Student: The target is a PKD domain-containing protein from Bacteroidetes bacterium GWA2_32_17, and the binder is a nanobody.

Target sequence: MKIRKAILLIIFVQCVLSCNRPNPTACFTVNKSTVNVGDTIIFTNCSEYDGGSTYTIWQLGDTQIVNNGENVQRVYNISKQYIITISIGGRSDGDSQSKKIIIQ

Starting nanobody: QVQLQESGGGLVQSGGSLRLSCAASRNNVNFFWMGWYRQAPGNQRELVASILVVDYTYYVDSVKGRFTISRDIAENTVYLQMNSLNPEDTAVYYCKGKARIGGTTLEYWGKGTQVTVSS

The two are predicted to dock like this:
């Protein structure tokens, strides 16, 4: 098969196999959305990546962590509301999700 | 409303270089993801390169090692440095940005800039 036909076949097969293929979908859960100062909060990644990069950026309100999709945990020492954001990129697109947490 | 505007396209000889820029009309939209796409006549628009947040990049195989995507956060601008250009790189190049506003992810597209590589 010629290189051009192989490239077109790969694109066509990916289209057929993934005509309903979703863009990457950012997702995370938090084990508790309201906790006390000093408590451990666990952020669990439930994102769907589209077969490209798995680089994952966690914006945790007061710091940023970059990993390959591993879960993250954190202790907050200041009582306030934080906005937590996960951002992912992939072969075809990117996505992000945010949630508020309360440290009291 | 925020609009994206590409610049830097033009005519260049094979083996040459071009640098594309894509600037947002306002600085009040924070893009978490930006990408460059291209569309040659008769083809579908295809992703060329993307950047997540600041410096986490992805490239399609056909441009890897020749093209470099980068951002200037302060200027709210994304760049595509294109080196070792060949005629198959001839296309209209489009900038895309994604931002999270009010809990919703919104897409923004530029209008495109023509890149023509002569043999």

Where do they meet?

Tutor: On several target strands and the loop from Gly90 to Asp93. Numbering runs sequentially along each chain, without an antibody scheme, and from here residues belong to the nanobody unless I assign them to the target. All structures and outcomes are model predictions, untested by experiment.

Student: What does F32L+W33N do in CDR1?

Tutor: Predicted binding is reduced. In the parent, the best design so far, Phe32 lies against target Gly94, Asp95 and Ser96, and Trp33 against target Asp93 and Gly94. Flat rings suit exposed glycine backbone, so losing them may matter, but the mutant has no reliable pose and neither replacement is isolated.

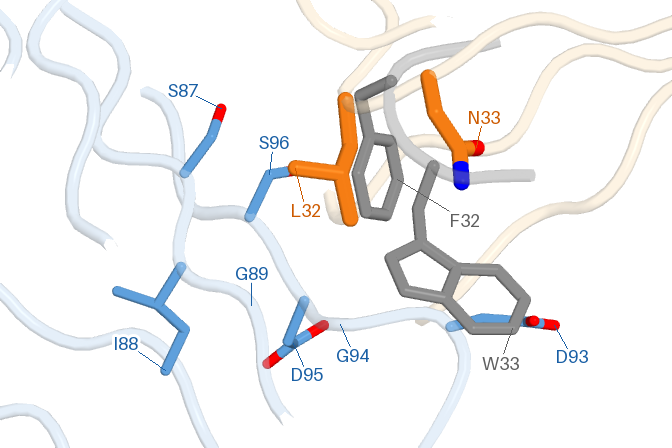
F32L+W33N near target Asp93 to Ser96, with old side chains gray, new ones orange and target residues blue. The close-ups each come from a single predicted structure, whose polar contacts are dashed; the discussion ignores those that don't recur across predictions.

Student: And F32Y+S50L+V53S+R100M, across all three CDRs?

Tutor: It ranks lower. Ser50 only grazed target Gly90, Val53 touched target Ile57, and Arg100 lay along target Ser96 and Gln97, hydrogen bonding to the serine's backbone. With no dependable model of the complex, I can't single out a cause.

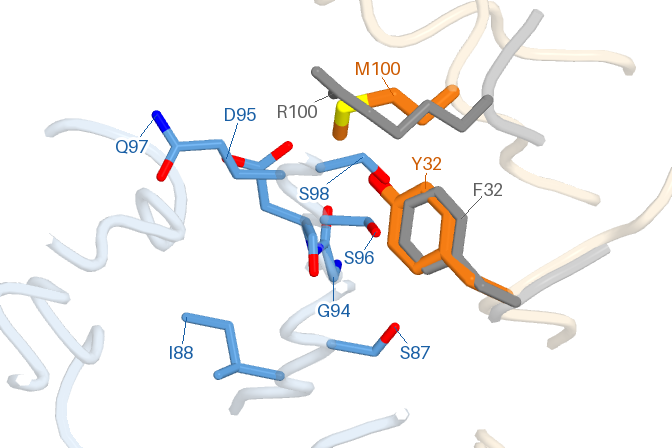
F32Y and R100M overlaid on the parent's pose, near target Gly94 to Ser98.

Student: What about K96N alone, in CDR3?

Tutor: Predicted affinity decreases. Lys96 forms a salt bridge with target Asp93, which the shorter, neutral asparagine cannot make. The mutant's placement is uncertain, though, so the lost bridge may not be the reason.

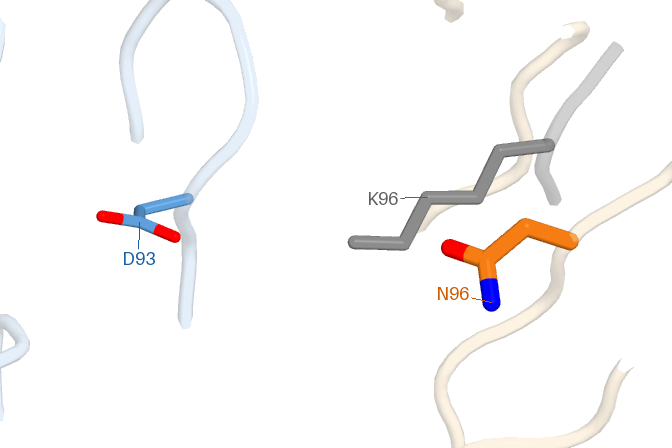
K96N beside target Asp93.

Student: How does Y56S fare in CDR2?

Tutor: It is a poorer predicted binder, with no convincing pose. Tyr56 covers a hydrophobic patch of target Tyr55, Ile57 and Val66, and serine is probably too small and polar to do that.

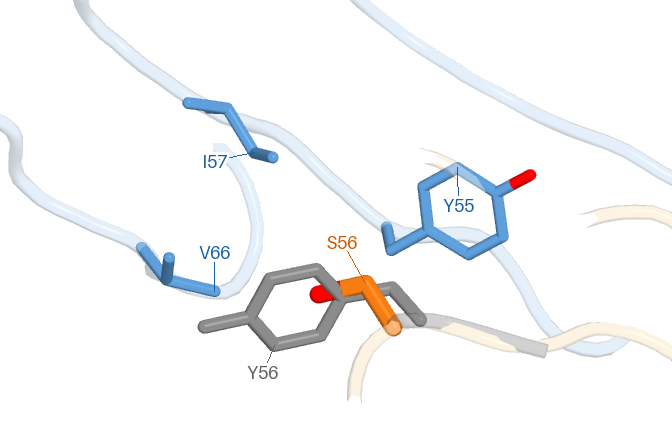
Y56S with target Tyr55, Ile57 and Val66.

Student: Suppose we combine F32K+L52I+R100Q+T105V.

Tutor: That mutant ranks lower. Leu52 in CDR2 nestled against target Ile57, Ser87, Ile88 and Gly89, while Thr105 in CDR3 only brushed the target. Isoleucine branches closer to the backbone and might fit differently, but the Phe32 ring and Arg100 charge go too, and no trustworthy pose tells these apart.

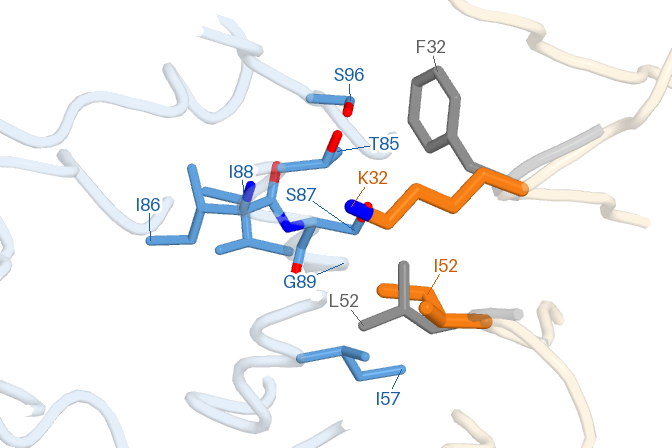
L52I and F32K overlaid on the parent's pose, near target Ile57, Ser87 and Ser96.

Student: What happens with Y56R?

Tutor: Predicted binding is reduced, and the docking is unresolved. Arginine is large, so size alone seems insufficient. The target's hydrophobic patch probably prefers a ring to a flexible, charged chain.

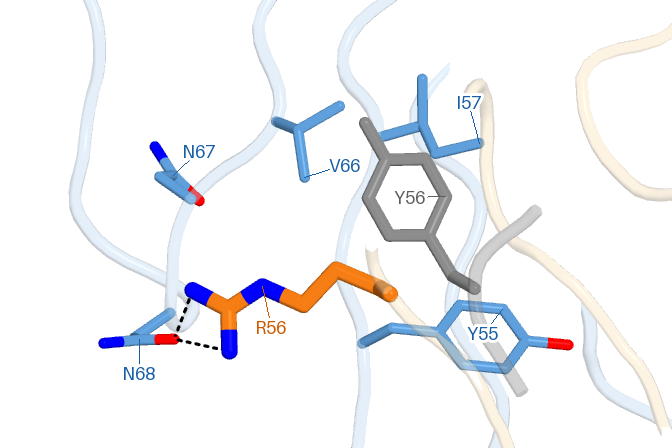
Y56R near target Tyr55, Ile57 and Val66.

Student: And L52I+Y56D+K98Q+T105G?

Tutor: Predicted affinity decreases, without a reliable pose. Aspartate replaces the ring over that patch, and CDR3 loses Lys98, which made a salt bridge to target Asp93 and a hydrogen bond to the backbone of target Gly94. Either could hurt, as could the other replacements.

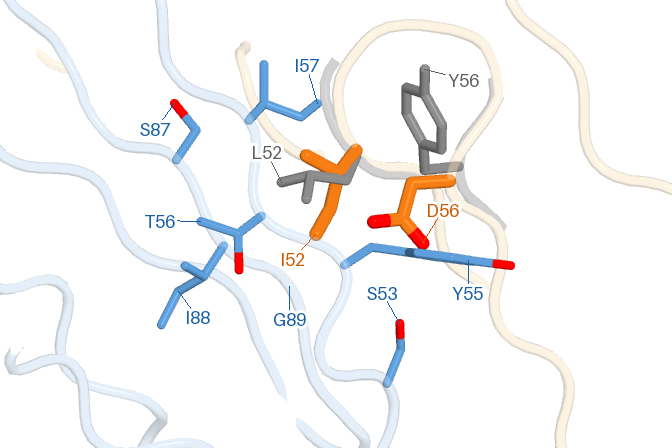
L52I and Y56D overlaid on the parent's pose, near target Tyr55, Ile57 and Ser87.

Student: What does K98Y do by itself?

Tutor: It ranks lower. Tyrosine cannot supply the charge that paired with target Asp93, and its rigid ring may fit poorly there. That is inference, since the mutant cannot be placed with confidence.

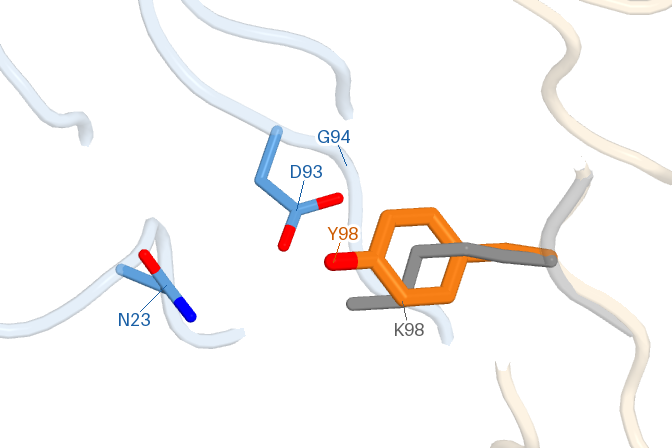
K98Y overlaid on the parent's pose, beside target Asp93 and Gly94.

Student: How about K96L?

Tutor: Predicted binding is essentially unchanged, so the parent stays. Leu96 makes no lasting contact and the pose shifts. Lys98 loses its hydrogen bond to target Gly94, while Arg100 gains a salt bridge with target Asp95 and Asp55 settles against target Tyr55. These gains may compensate, so the Lys96 bridge looks dispensable in some settings.

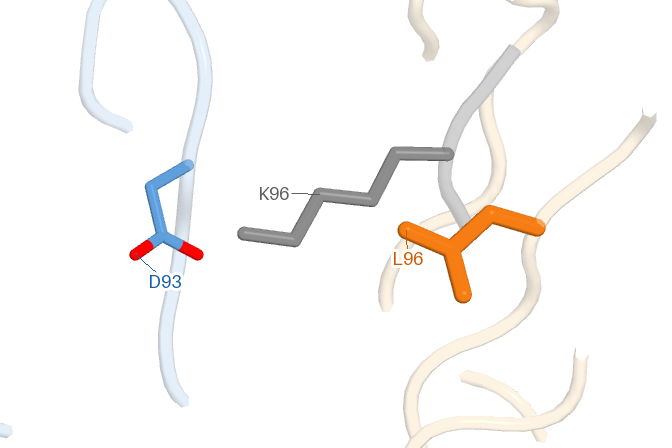
K96L beside target Asp93.

Student: What about F32S+W33L+K98M+R100Y?

Tutor: It is a poorer predicted binder. Both CDR1 rings and two positive charges disappear from the face that meets target Asp93 to Gln97. No credible pose emerges, and the blame can't be divided.

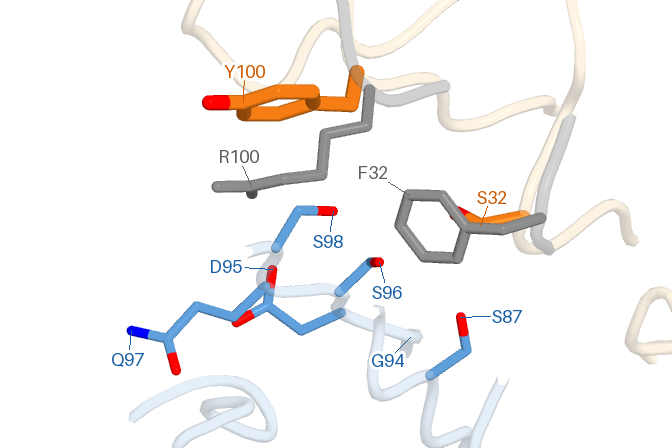
R100Y and F32S overlaid on the parent's pose, near target Gly94 to Ser98.

Student: And R100L on its own?

Tutor: Predicted affinity increases greatly, and this becomes the parent. Leucine gives up arginine's backbone hydrogen bond but lies along target Ser96, Gln97 and now Ser98. Thr105 picks up a hydrogen bond to the backbone of target Ser96, and Lys98 rests against target Gly94. A compact nonpolar side chain may seat better on this strand, polar though the target's residues are.

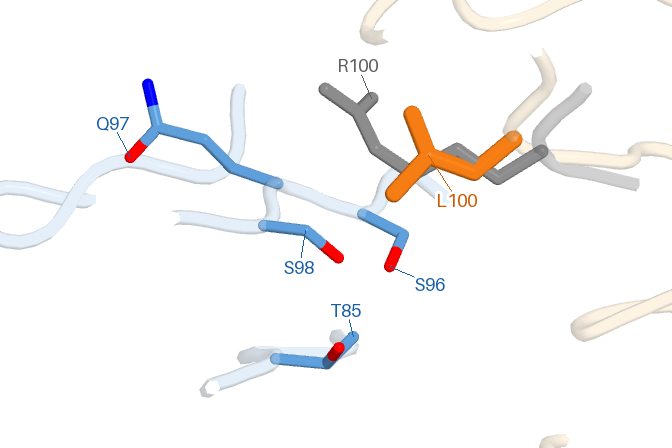
R100L against target Ser96, Gln97 and Ser98.

Student: From there, what does F32L+T105K do?

Tutor: Predicted binding is improved, and both replacements carry forward. Lys105 trades threonine's hydrogen bonds for a salt bridge with target Asp95, while the smaller Leu32 keeps only its contact with target Ser96. Trp33 gains a hydrogen bond to target Tyr55, and CDR2 loses some hydrophobic contacts. The charge pair is a plausible cause but isn't isolated. Evidently position 32 can do without a ring here.

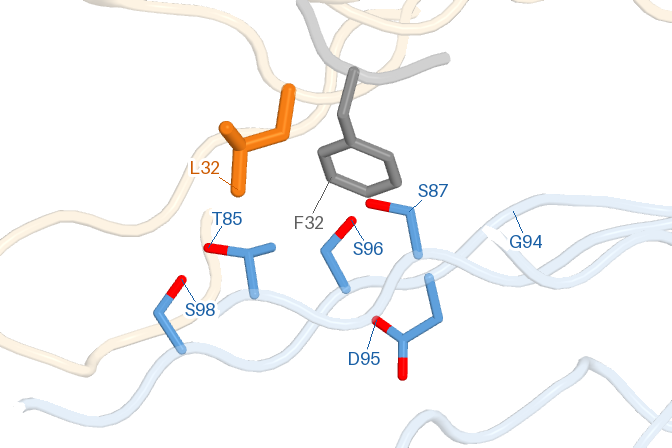
F32L near target Gly94, Asp95 and Ser96.

Student: Does K105R make a difference?

Tutor: It ranks about level, so Lys105 stays. Arginine keeps the salt bridge with target Asp95 and adds hydrogen bonds to the backbone of target Ala26 and Ser96. The shared charge seems to matter more than those extra bonds.

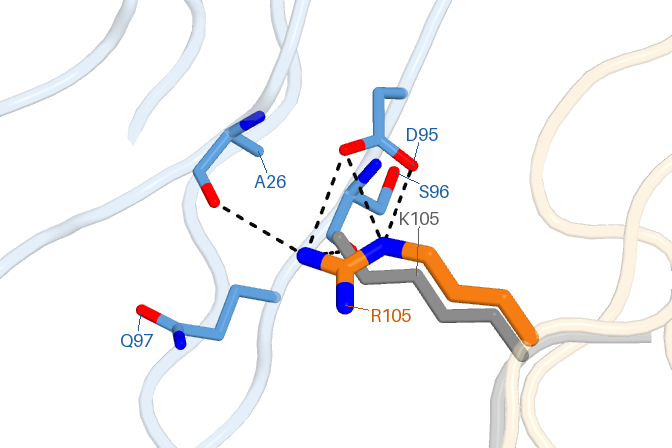
K105R with target Ala26, Asp95 and Ser96.

Student: What about W33Y?

Tutor: Predicted affinity decreases sharply. Tyrosine still touches target Asp93 and Gly94, but the hydrogen bond to target Tyr55 is gone. The pose shifts, Leu52 leaves target Ile57, and Tyr58 loses hydrogen bonds to the target's backbone. Tryptophan's larger ring system may hold the whole interface in register.

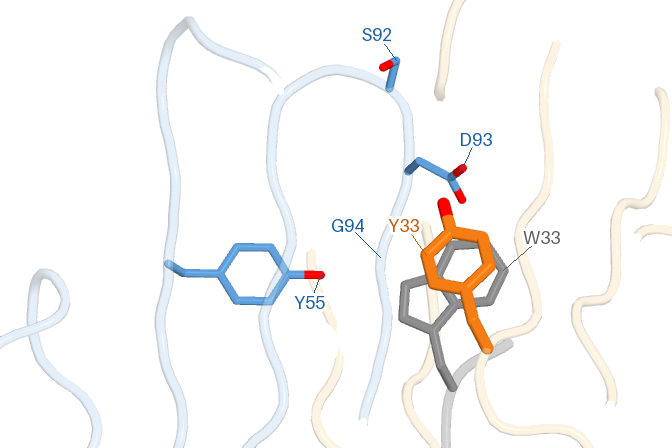
W33Y among target Tyr55, Asp93 and Gly94.

Student: And V53N, in CDR2?

Tutor: It is a better predicted binder and becomes the parent. Valine only skimmed target Gln59, and asparagine only skims target Ile57 and Gln64, so its own contacts explain little. Leu52 regains target Ile88 and Tyr56 regains target Val66, which may be the benefit. Trp33 loses its hydrogen bond to target Tyr55, so that bond appears optional.

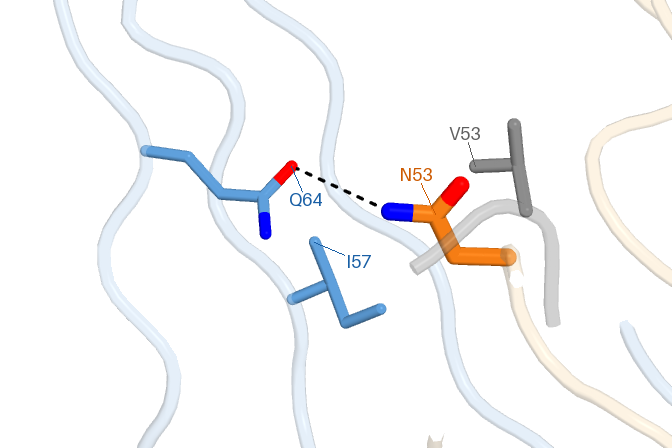
V53N near target Ile57 and Gln64, with the old binder overlaid on the new pose.

Student: How does W33Y+L100E fare?

Tutor: It ranks far lower, with no dependable pose. W33Y was already costly alone, and glutamate puts a negative charge where leucine lay along target Ser96 to Ser98, not far from target Asp95. Its own share is unknown.

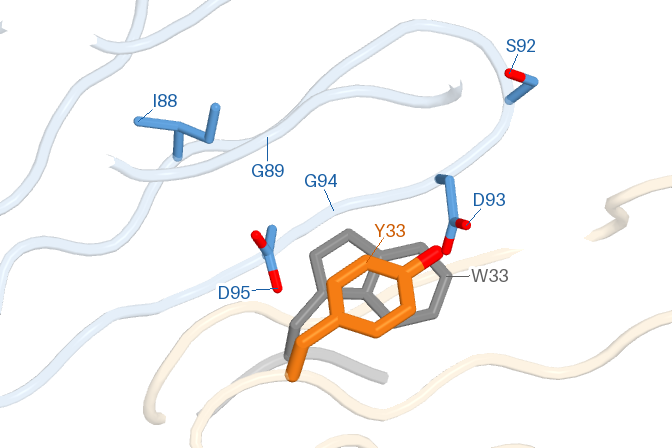
W33Y near target Ser92, Asp93 and Gly94.

Student: What does K98N do?

Tutor: Predicted binding is reduced. Asparagine keeps the hydrogen bond to the backbone of target Gly94, but the salt bridge with target Asp93 becomes a neutral hydrogen bond. That aspartate also loses its bond to framework Tyr37 and now has negative Glu107 close by. Together with K98Y, this suggests position 98 needs its positive charge.

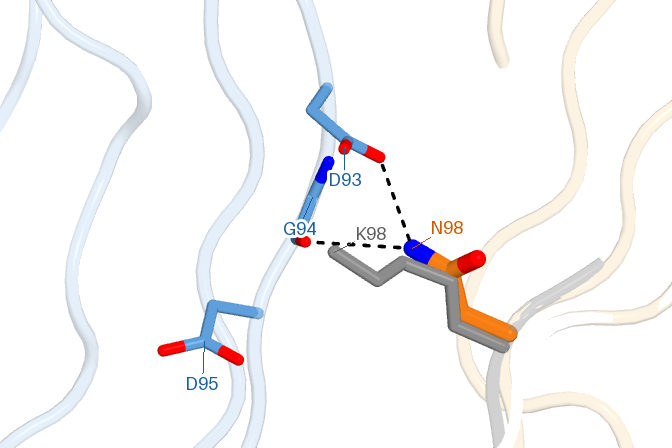
K98N beside target Asp93 and Gly94.

Student: And N30D+N53V+V54G+Y58S?

Tutor: Predicted binding is improved, and all four are kept. The restored Val53 sits against target Ile57 and Gln59, and Gly54 grazes target Gln64. Position 30 in CDR1 has no lasting contact before or after, and Ser58 gives up tyrosine's contacts with target Gly52, Gly90 and Arg91. Glycine may let CDR2 bend so that valine fits, but no replacement can take the credit alone.

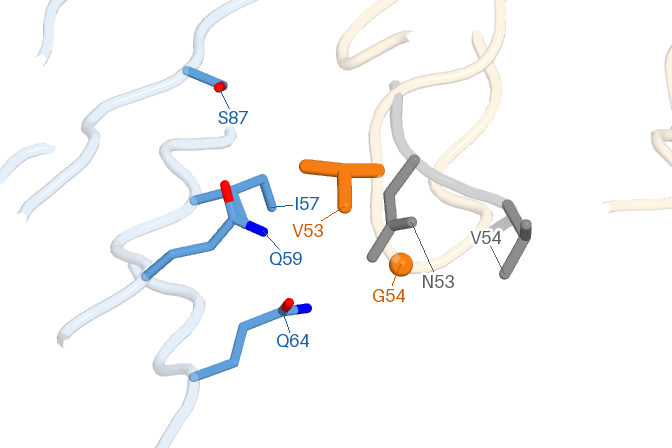
N53V and V54G near target Ile57, Gln59 and Gln64.

Student: Which design is best overall?

Tutor: That one. It ranks far above the start and has a confidently modelled interface, carrying N30D+F32L+V54G+Y58S+R100L+T105K.

Final nanobody: QVQLQESGGGLVQSGGSLRLSCAASRNNVDFLWMGWYRQAPGNQRELVASILVGDYTSYVDSVKGRFTISRDIAENTVYLQMNSLNPEDTAVYYCKGKALIGGTKLEYWGKGTQVTVSS

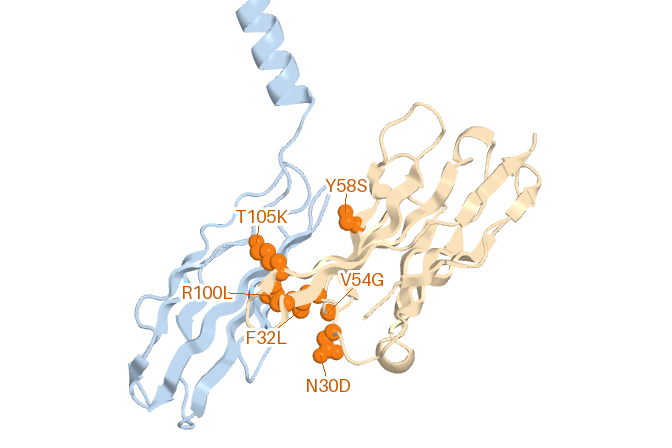
The final complex, with the target pale blue, the binder pale orange and side chains that differ from the start as orange spheres.

Student: So what does this target want from a binder?

Tutor: The predictions favor positive charge facing its aspartates: lysine at 98 for target Asp93, and lysine or arginine at 105 for target Asp95. Lys96 also pairs with target Asp93, though leucine was tolerated there. They favor tryptophan at 33 over target Asp93 and Gly94, and leucine at 100 along target Ser96 to Ser98. Tyr56, supported by Leu52 and Val53, covers the hydrophobic surface around target Ile57, while framework Tyr37 and Leu47 meet the loop at target Ser92. Positions 32, 53 and 58 allow some variation.

They argue against shrinking Trp33, neutralizing Lys98, putting asparagine at 96, or placing a small polar or charged residue at 56. Extra hydrogen bonds alone need not raise predicted affinity.